Designing a nanobody against a Lactobacillaceae cysteine desulfurase

The target is this sequence from the cysteine desulfurase: MAFQKLVQVDGDSKSYEINAKIKKYSLLDLGFVKTNNGVYNLERSLDPTSPYNQGIKLKVSVSKDLDGLKMSTVTGNGLRAVNIFKREEDQPLVEQYHYLLNSLIDREVLKVHA

The starting nanobody is: EVQLQASGGGLVQAGGSLRLSCAASRSVSSFYGTGWYRQAPGKQRELVASITAFGRTKYPDSVKGRFAISRDNAENTVYLQMNSLKPEDTAVYYCNTIYGLNREFWGQGTQVTVSS

This is the structural model for those sequences.
Amino acid sequence: MAFQKLVQVDGDSKSYEINAKIKKYSLLDLGFVKTNNGVYNLERSLDPTSPYNQGIKLKVSVSKDLDGLKMSTVTGNGLRAVNIFKREEDQPLVEQYHYLLNSLIDREVLKVHA
Amino acid sequence: EVQLQASGGGLVQAGGSLRLSCAASRSVSSFYGTGWYRQAPGKQRELVASITAFGRTKYPDSVKGRFAISRDNAENTVYLQMNSLKPEDTAVYYCNTIYGLNREFWGQGTQVTVSS
Repeated sequence: MAFQKLVQVDGDSKSYEINAKIKKYSLLDLGFVKTNNGVYNLERSLDPTSPYNQGIKLKVSVSKDLDGLKMSTVTGNGLRAVNIFKREEDQPLVEQYHYLLNSLIDREVLKVHA
Repeated sequence: EVQLQASGGGLVQAGGSLRLSCAASRSVSSFYGTGWYRQAPGKQRELVASITAFGRTKYPDSVKGRFAISRDNAENTVYLQMNSLKPEDTAVYYCNTIYGLNREFWGQGTQVTVSS
């Protein structure tokens, strides 16, 4: 999956982009990990009380120049994308997904595309 | 920082009830998730109840129908109501919360002892 300026997670009705005010220190404070290639990666389970890293996760990547975004909801092992918006029983995952994205928006990492 | 203080443990007869309290230094409605865990001697710590910012709750089968988690936003406190207690519920109980994306916090444990 390539970095994009505008990302819509499969099944989501909203699109997101990197906030122009983004700061590297905010990414590190939020728990992003910088790779040797300079990419910033975040993975968070949508079940915050799981004692193991099982279940569906949100993955977010920000390019080294802070202008490219990857974002997806994936299986616990990270190998396959999952559409959390199609089943009613997945509504709790959608709620936690929005909590995490709102946190990124509050810290001026992302913004909603109008 | 988030500080958590768990209380309300004690000795109770089988079939009895206790209510545990987890007082927080921040608004409990802002937590990504809050859970109660227990650990008996020689066993792994296990989740017994959880509540999200949106009020959704989850329980393992071993306590479902007997335990109820709730929150009181005015008191910044999360409660665990434990009914129909059994000797196997004897453990140290801990509350835990995740605030924001990556901030995990634990309270000190409170002992619950259920006698037959």

The site combines a helical face of the target (P92, E95, Q96, Y99, L100, S103, L104), a loop running from L46 to Y52, and nearby D29, L30 and R44. Residues are numbered sequentially along each chain, without an antibody numbering scheme. All structures and binding outcomes here come from computation, and none has been measured. Each variant is built on, and compared with, the best design so far, called the working design. Mutations are always in the binder.

1. Is there any predicted binding benefit from K58Y, which replaces a CDR2 lysine that forms a salt bridge with target D47? Yes, a large predicted benefit. The tyrosine packs against target P48 and T49, and binder Y32 gains a hydrogen bond to the backbone of target D47. A ring lying against this loop probably offers more than a flexible charge pair does. K58Y enters the working design.

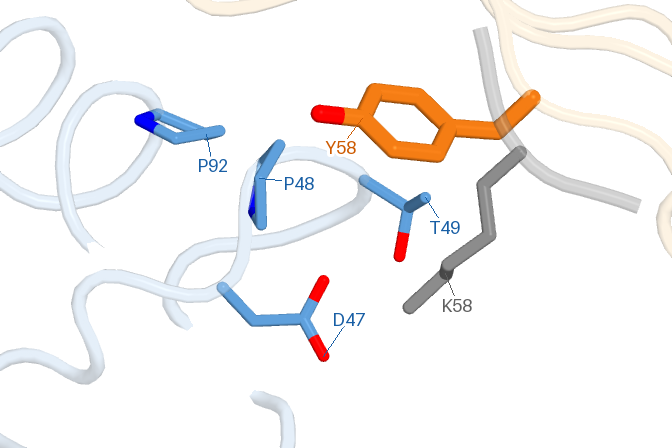
K58Y near target D47, P48 and T49, with the old side chain in gray, the new one in orange and target residues in blue. Throughout, dashed lines are the polar contacts of just the one model drawn; the text goes by what most predictions agree on, which may be fewer bonds.

2. Should F54I be avoided, given that this CDR2 phenylalanine rests on target E95 and Y99? In this design, yes: predicted binding drops sharply. The variant has no reliable placement on the target. With the present neighbors, the ring may be needed to cover the helix.

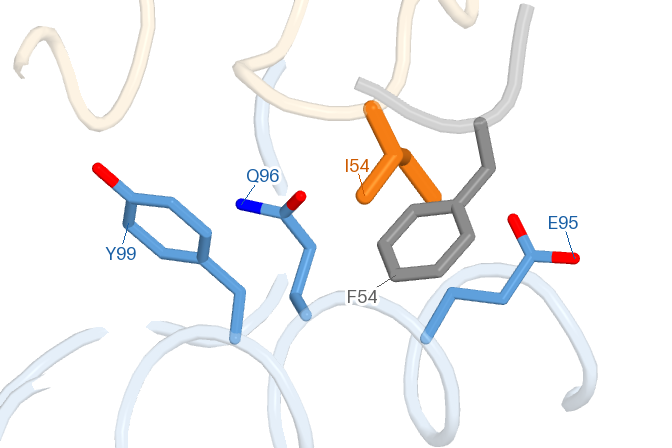
F54I beside target E95, Q96 and Y99.

3. Is a variant with S50V, R56A, I98V and Y99H predicted to bind less well than the working design? Binder R56 pairs with target E95 and lies on P92, binder I98 contacts target S50, P51 and Y52, and the other two only graze the target. Yes, it is predicted to bind far less well, and its position is uncertain. Losing the salt bridge and trimming I98 could both hurt, but the four effects cannot be separated.

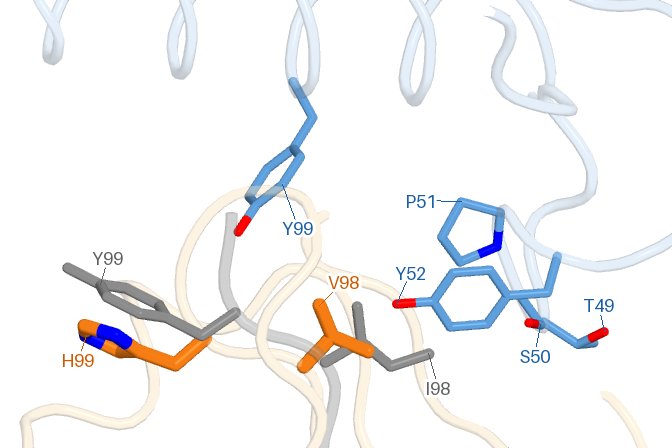
I98V and Y99H laid onto the earlier design's pose, near target S50, P51, Y52 and Y99.

4. Does computed binding go down after G100D and R103H in CDR3, where the glycine's backbone hydrogen bonds to target Y99 and the arginine brushes target Y52? Yes, predicted binding goes down. Binder D100 gains a salt bridge with target R107, and binder H103 hydrogen bonds to target D29. However, the new aspartate also sits close to the negative D29 and lacks the glycine's backbone bond, which may outweigh those gains.

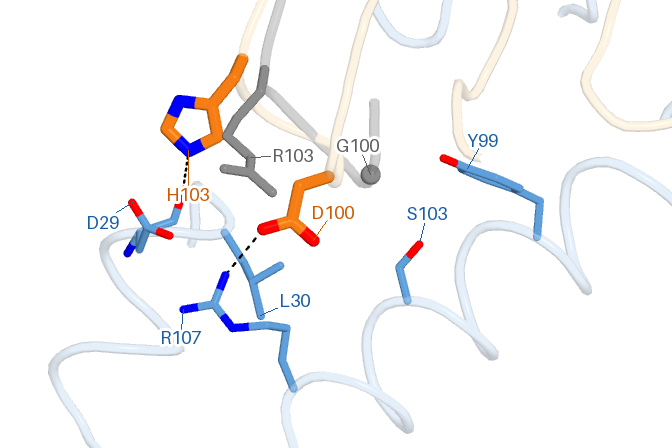
G100D and R103H near target D29, Y99 and R107.

5. Where does Y32R land relative to the working design? This CDR1 tyrosine hydrogen bonds to target S45, D47, Q96 and Y99, and packs between the loop and the helix. The variant is predicted to land on par. Arginine keeps the bonds to S45 and Y99, bonds to Q96 through its side chain, and lies against P51, Y99 and L100. Its long stem and polar tip seem to do much of tyrosine's job, although some contacts disappear. The working design keeps Y32.

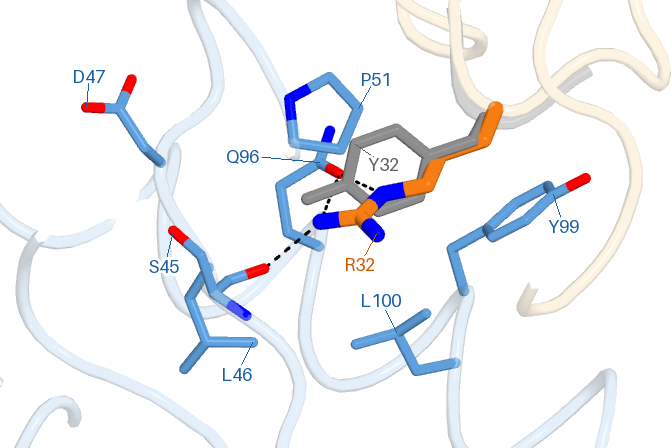
Y32R among target S45, D47, Q96, Y99 and L100.

6. Is the variant with S50Q and F54S expected to be a tighter or a looser binder? The original serine skims target T49, while the phenylalanine covers target E95 and Y99. The variant is predicted to be much looser. Binder Q50 packs on T49 and binder S54 hydrogen bonds to E95, but position 54 no longer reaches Y99. Lost nonpolar cover is a plausible cause, though the glutamine may contribute.

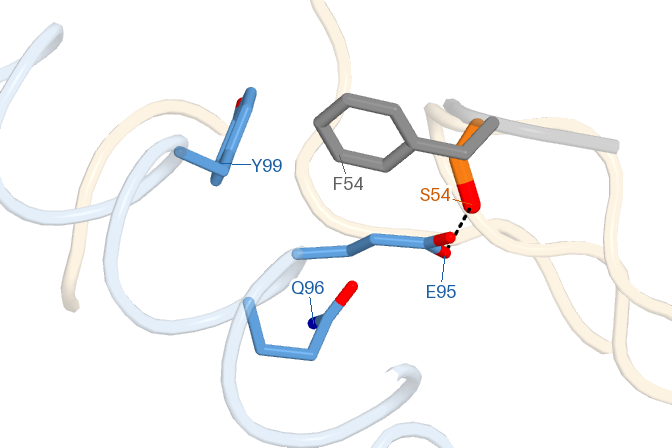
F54S beside target E95, Q96 and Y99.

7. Is there any benefit from combining S30M, F54R, R56Q and Y58V? Binder S30 makes a backbone bond to target Y99, F54 and R56 hold the target helix around E95, and Y58 lies on the target loop. None: the set is a large predicted liability, with no dependable bound structure. Two rings and a salt bridge go at once, so no single mutation can be blamed.

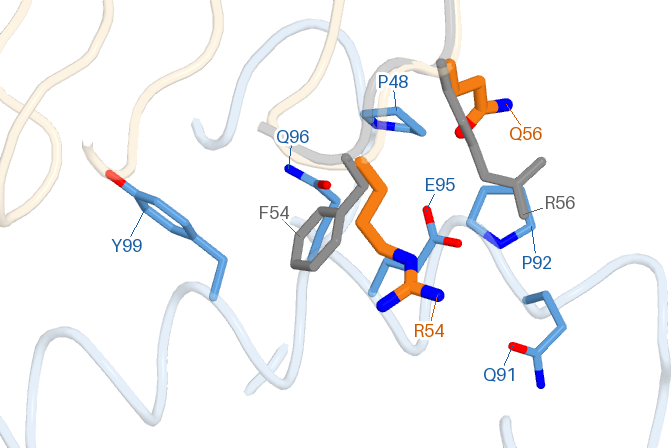
F54R and R56Q laid onto the earlier design's pose, near target P92, E95 and Y99.

8. Should F31H with N102H be avoided? Binder F31 hardly meets target Y99, whereas binder N102 hydrogen bonds to the backbones of target D29 and L30, packs on L30 and bonds to Y52. Yes, computed binding falls steeply. Binder H102 loses the D29 bond but keeps the rest and adds contact with target G31, while binder H31 remains peripheral. These small shifts do not explain so large a drop.

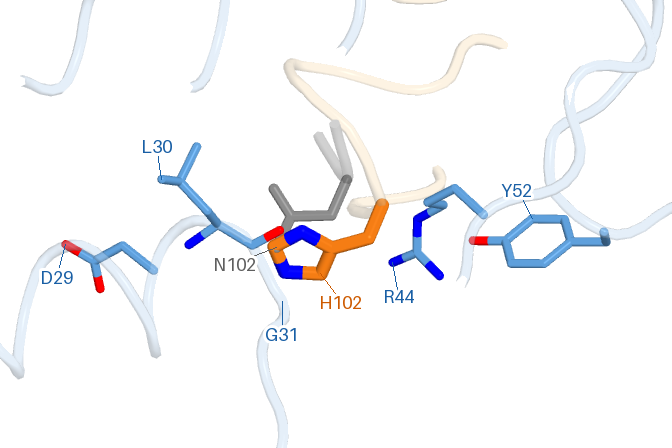
N102H near target D29, L30, G31 and Y52.

9. Would a variant with T52W, Y58F, G100V and L101W be expected to bind less well? Binder T52 and Y58 touch target P48, G100 bonds to target Y99, and L101 nestles among target L30, L42, L100, S103 and L104. Yes, far less well in the prediction, which finds no convincing fit. Three positions grow, two of them to tryptophan, so crowding is a reasonable guess.

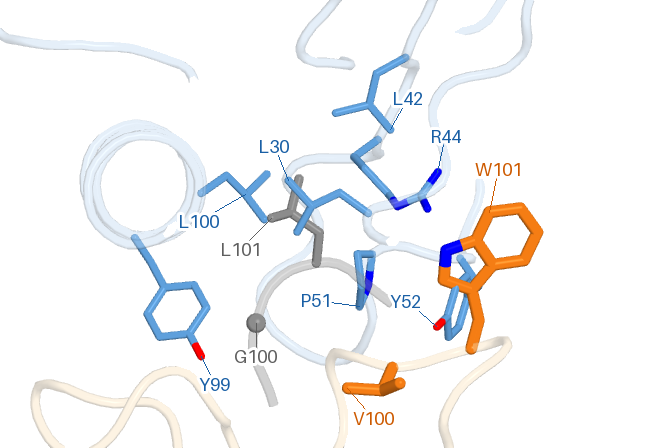
L101W and G100V laid onto the earlier design's pose, near target L30, L42, Y99 and L100.

10. Does modelled binding go down after F54G, which removes the side chain lying on target E95 and Y99? Yes, it is predicted to go far down, and the binder has no settled position. Glycine offers no packing surface and loosens the backbone. This design appears to depend on a ring at this part of the helix.

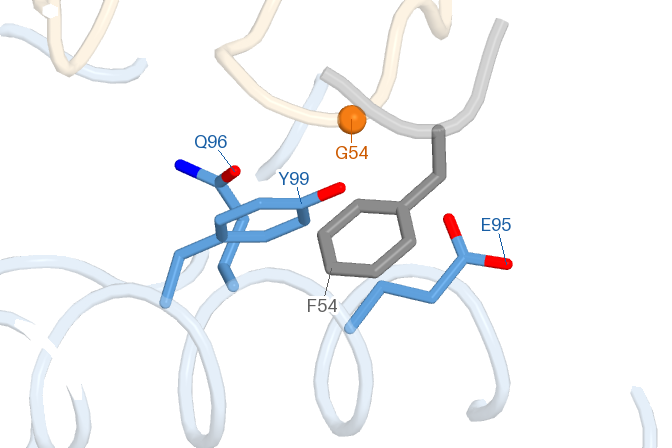
F54G beside target E95, Q96 and Y99.

11. Where does a variant with Y32R, G33Q, A53F and I98L land? Binder Y32 bridges the target's loop and helix, G33 makes no lasting contact, A53 touches target Y99, and I98 lies on target S50, P51 and Y52. The variant is predicted to land above the working design. Binder Q33 hydrogen bonds to the backbones of target P48 and T49, F53 packs on Y99 as F54 leaves it, and L98 keeps P51. Binder R103 also pairs with target D29, and binder E104 bonds to target Y52. Y32R alone was neutral, so the gain probably involves the other mutations. All four are carried forward.

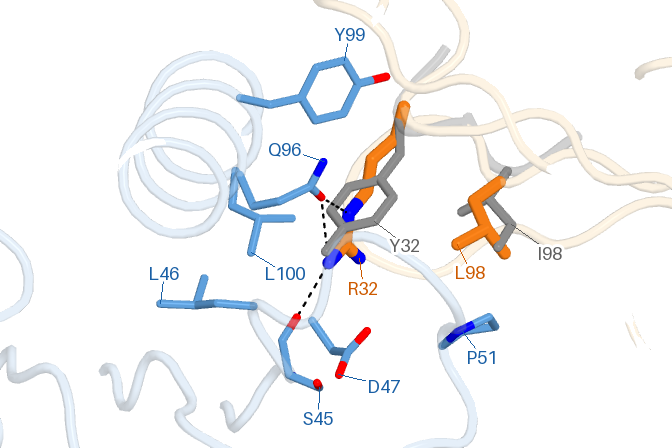
Y32R and I98L near target S45, P51, Q96, Y99 and L100.

12. Is L101H expected to make a tighter or a looser binder, given that this leucine sits against target L30, L100, S103 and L104? Looser, by prediction. Histidine keeps the backbone bond to target R44 and adds a bond to the backbone of L100, but its contact with S103 goes, as does binder R103's salt bridge. A polar ring is probably a poorer match for this leucine-lined patch.

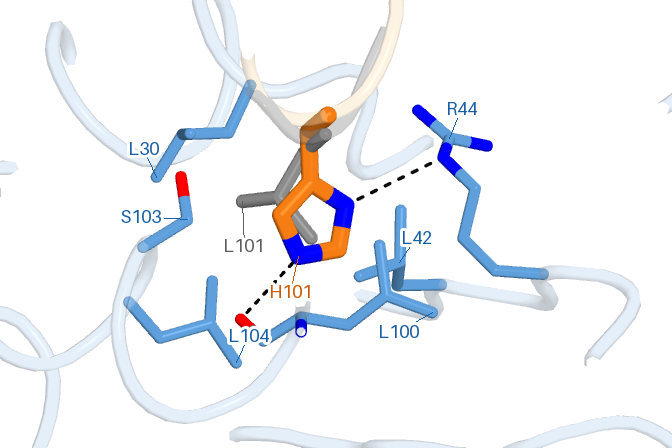
L101H among target L30, R44, L100, S103 and L104.

13. Is there any benefit from G100I, at the glycine whose backbone bonds to target Y99? None; it is a large predicted liability. That bond survives, but binder N102 loses its hold on target D29 and L30. A side chain here likely disturbs the CDR3 shape that glycine allows.

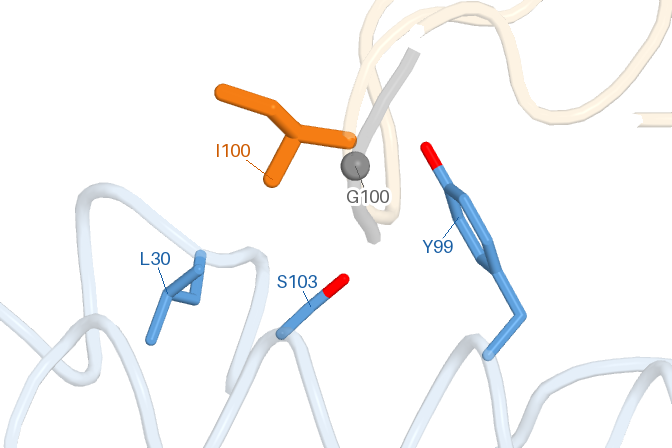
G100I near target L30, Y99 and S103.

14. Should the combination of S30P, G100D, L101G and N102L be avoided? Binder S30 and G100 bond to target Y99, L101 fills the leucine patch, and N102 holds target D29 and L30. Yes, predicted binding drops heavily, and no trustworthy complex emerges. Three consecutive CDR3 contact residues change together, which probably dismantles that part of the interface.

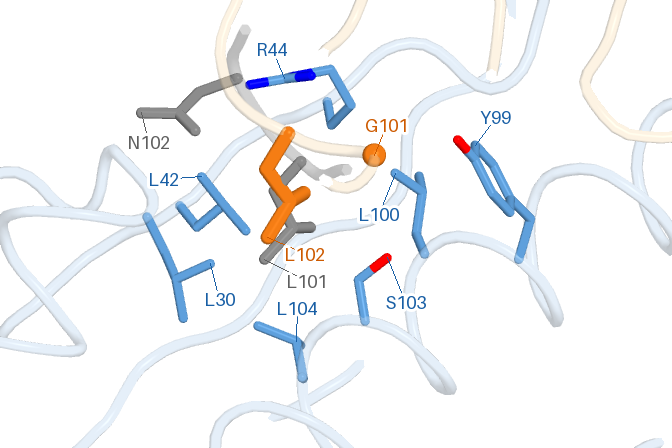
N102L and L101G near target L30, R44, L100 and L104.

15. Is a variant with F54I and N96L predicted to bind less well? Binder F54 now packs only on target E95, and binder N96 just grazes target Y52. No, the variant is predicted to bind better. Isoleucine keeps the E95 contact, while leucine packs against target P51 and Y52. Binder Q33 trades its bond to target T49 for bonds to D47 and Q96. F54I may be tolerated this time because F53 covers Y99, and the leucine plausibly adds nonpolar contact, though neither mutation is tested alone in this design. Both join the working design.

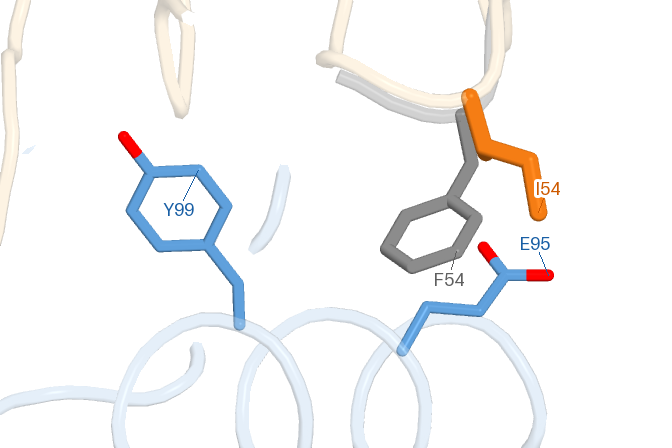
F54I beside target E95 and Y99.

16. Does predicted binding go down after F53M, L96N, N102H and E104D? Binder F53 lies on target E95 and Y99, L96 on P51 and Y52, N102 on D29 and L30, and E104 on Y52. Yes, the modelled decline is large. Binder M53 keeps only Y99, N96 and H102 scarcely reach the target, and D104 bonds to Y52 without packing on it. The loss is probably shared among these thinner contacts.

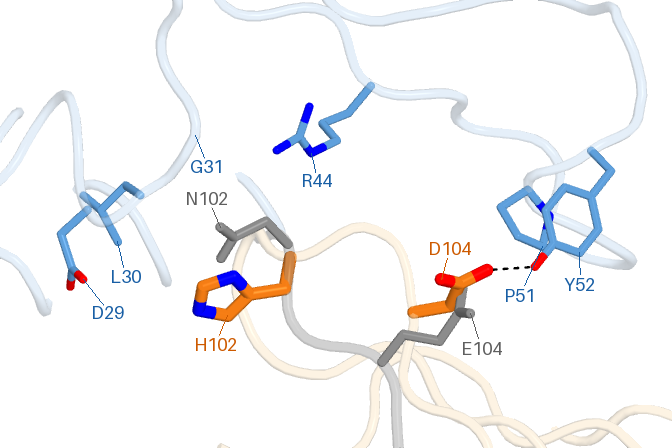
N102H and E104D near target D29, L30, R44 and Y52.

17. Where does S30V land, given that this serine bonds to target Y99 through its backbone? On par with the working design, by prediction. Valine makes the same bond, which needs no particular side chain. Binder R103 loses its salt bridge with target D29 at no evident cost. The working design keeps S30.

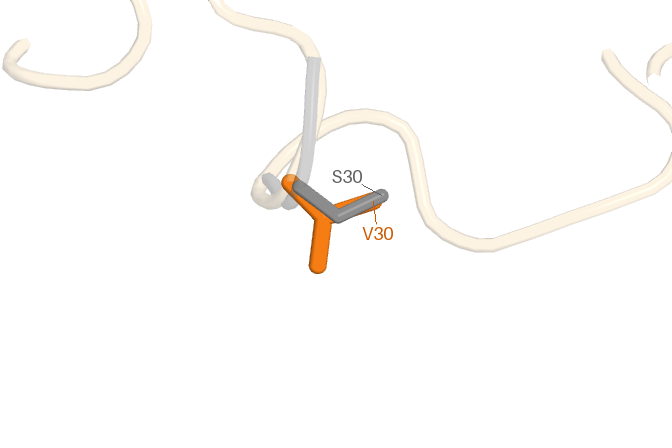
S30V, with no target residue close enough to be drawn.

18. Is the variant with L96Y and G100P modelled as a tighter or a looser binder? The leucine packs on target P51 and Y52, and the glycine bonds to target Y99. The variant is expected to be much looser. Proline keeps the backbone bond, but the tyrosine leaves P51 and Y52 and only skims target T49, while binder Q33 loses its bonds to target D47 and Q96. An oversized ring and a stiffened CDR3 could each be responsible.

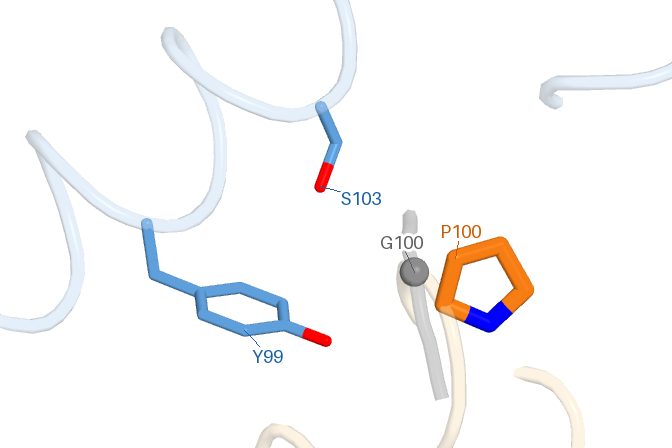
G100P near target Y99 and S103.

The best design overall is variant 15, which carries Y32R, G33Q, A53F, F54I, K58Y, N96L and I98L. It is predicted to bind far better than the starting nanobody, with a confidently modelled interface.

Its sequence is: EVQLQASGGGLVQAGGSLRLSCAASRSVSSFRQTGWYRQAPGKQRELVASITFIGRTYYPDSVKGRFAISRDNAENTVYLQMNSLKPEDTAVYYCLTLYGLNREFWGQGTQVTVSS

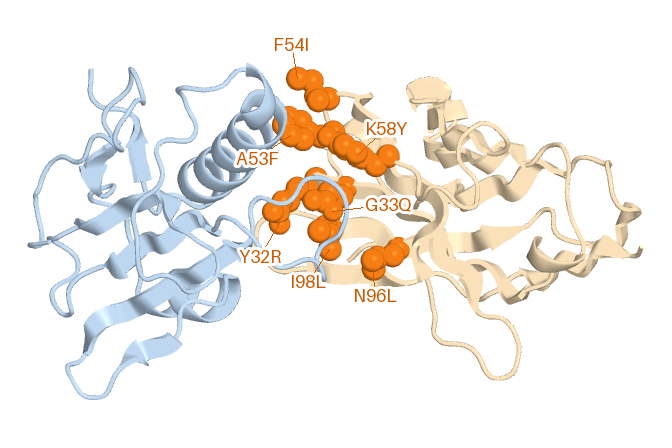
The whole final complex, with the target in pale blue, the binder in pale orange and the side chains that differ from the start as orange spheres.

So what does this target want from a binder? Along the target's loop, the predictions favor packing: tyrosine at binder 58 against P48 and T49 is the clearest single gain. The best design also sets leucines at 96 and 98 against P51, and glutamine at 33 bonding to the loop's backbone, although these arrived with other mutations.

On the target's helix, the predictions favor an aromatic ring over Y99, from binder position 53 or 54, with R56 retained opposite E95. Binder 32 takes tyrosine or arginine, both long enough to link the S45 backbone to the helix. Binder 30 accepts serine or valine.

In CDR3, the predictions favor glycine at 100, leucine at 101 against target L30, L100 and L104, and asparagine at 102 beside target D29. Every variant altering any of these three fares worse, though only G100I and L101H are tested alone. The predictions argue against a side chain at 100, a polar ring at 101, and removing F54 before another ring covers target Y99.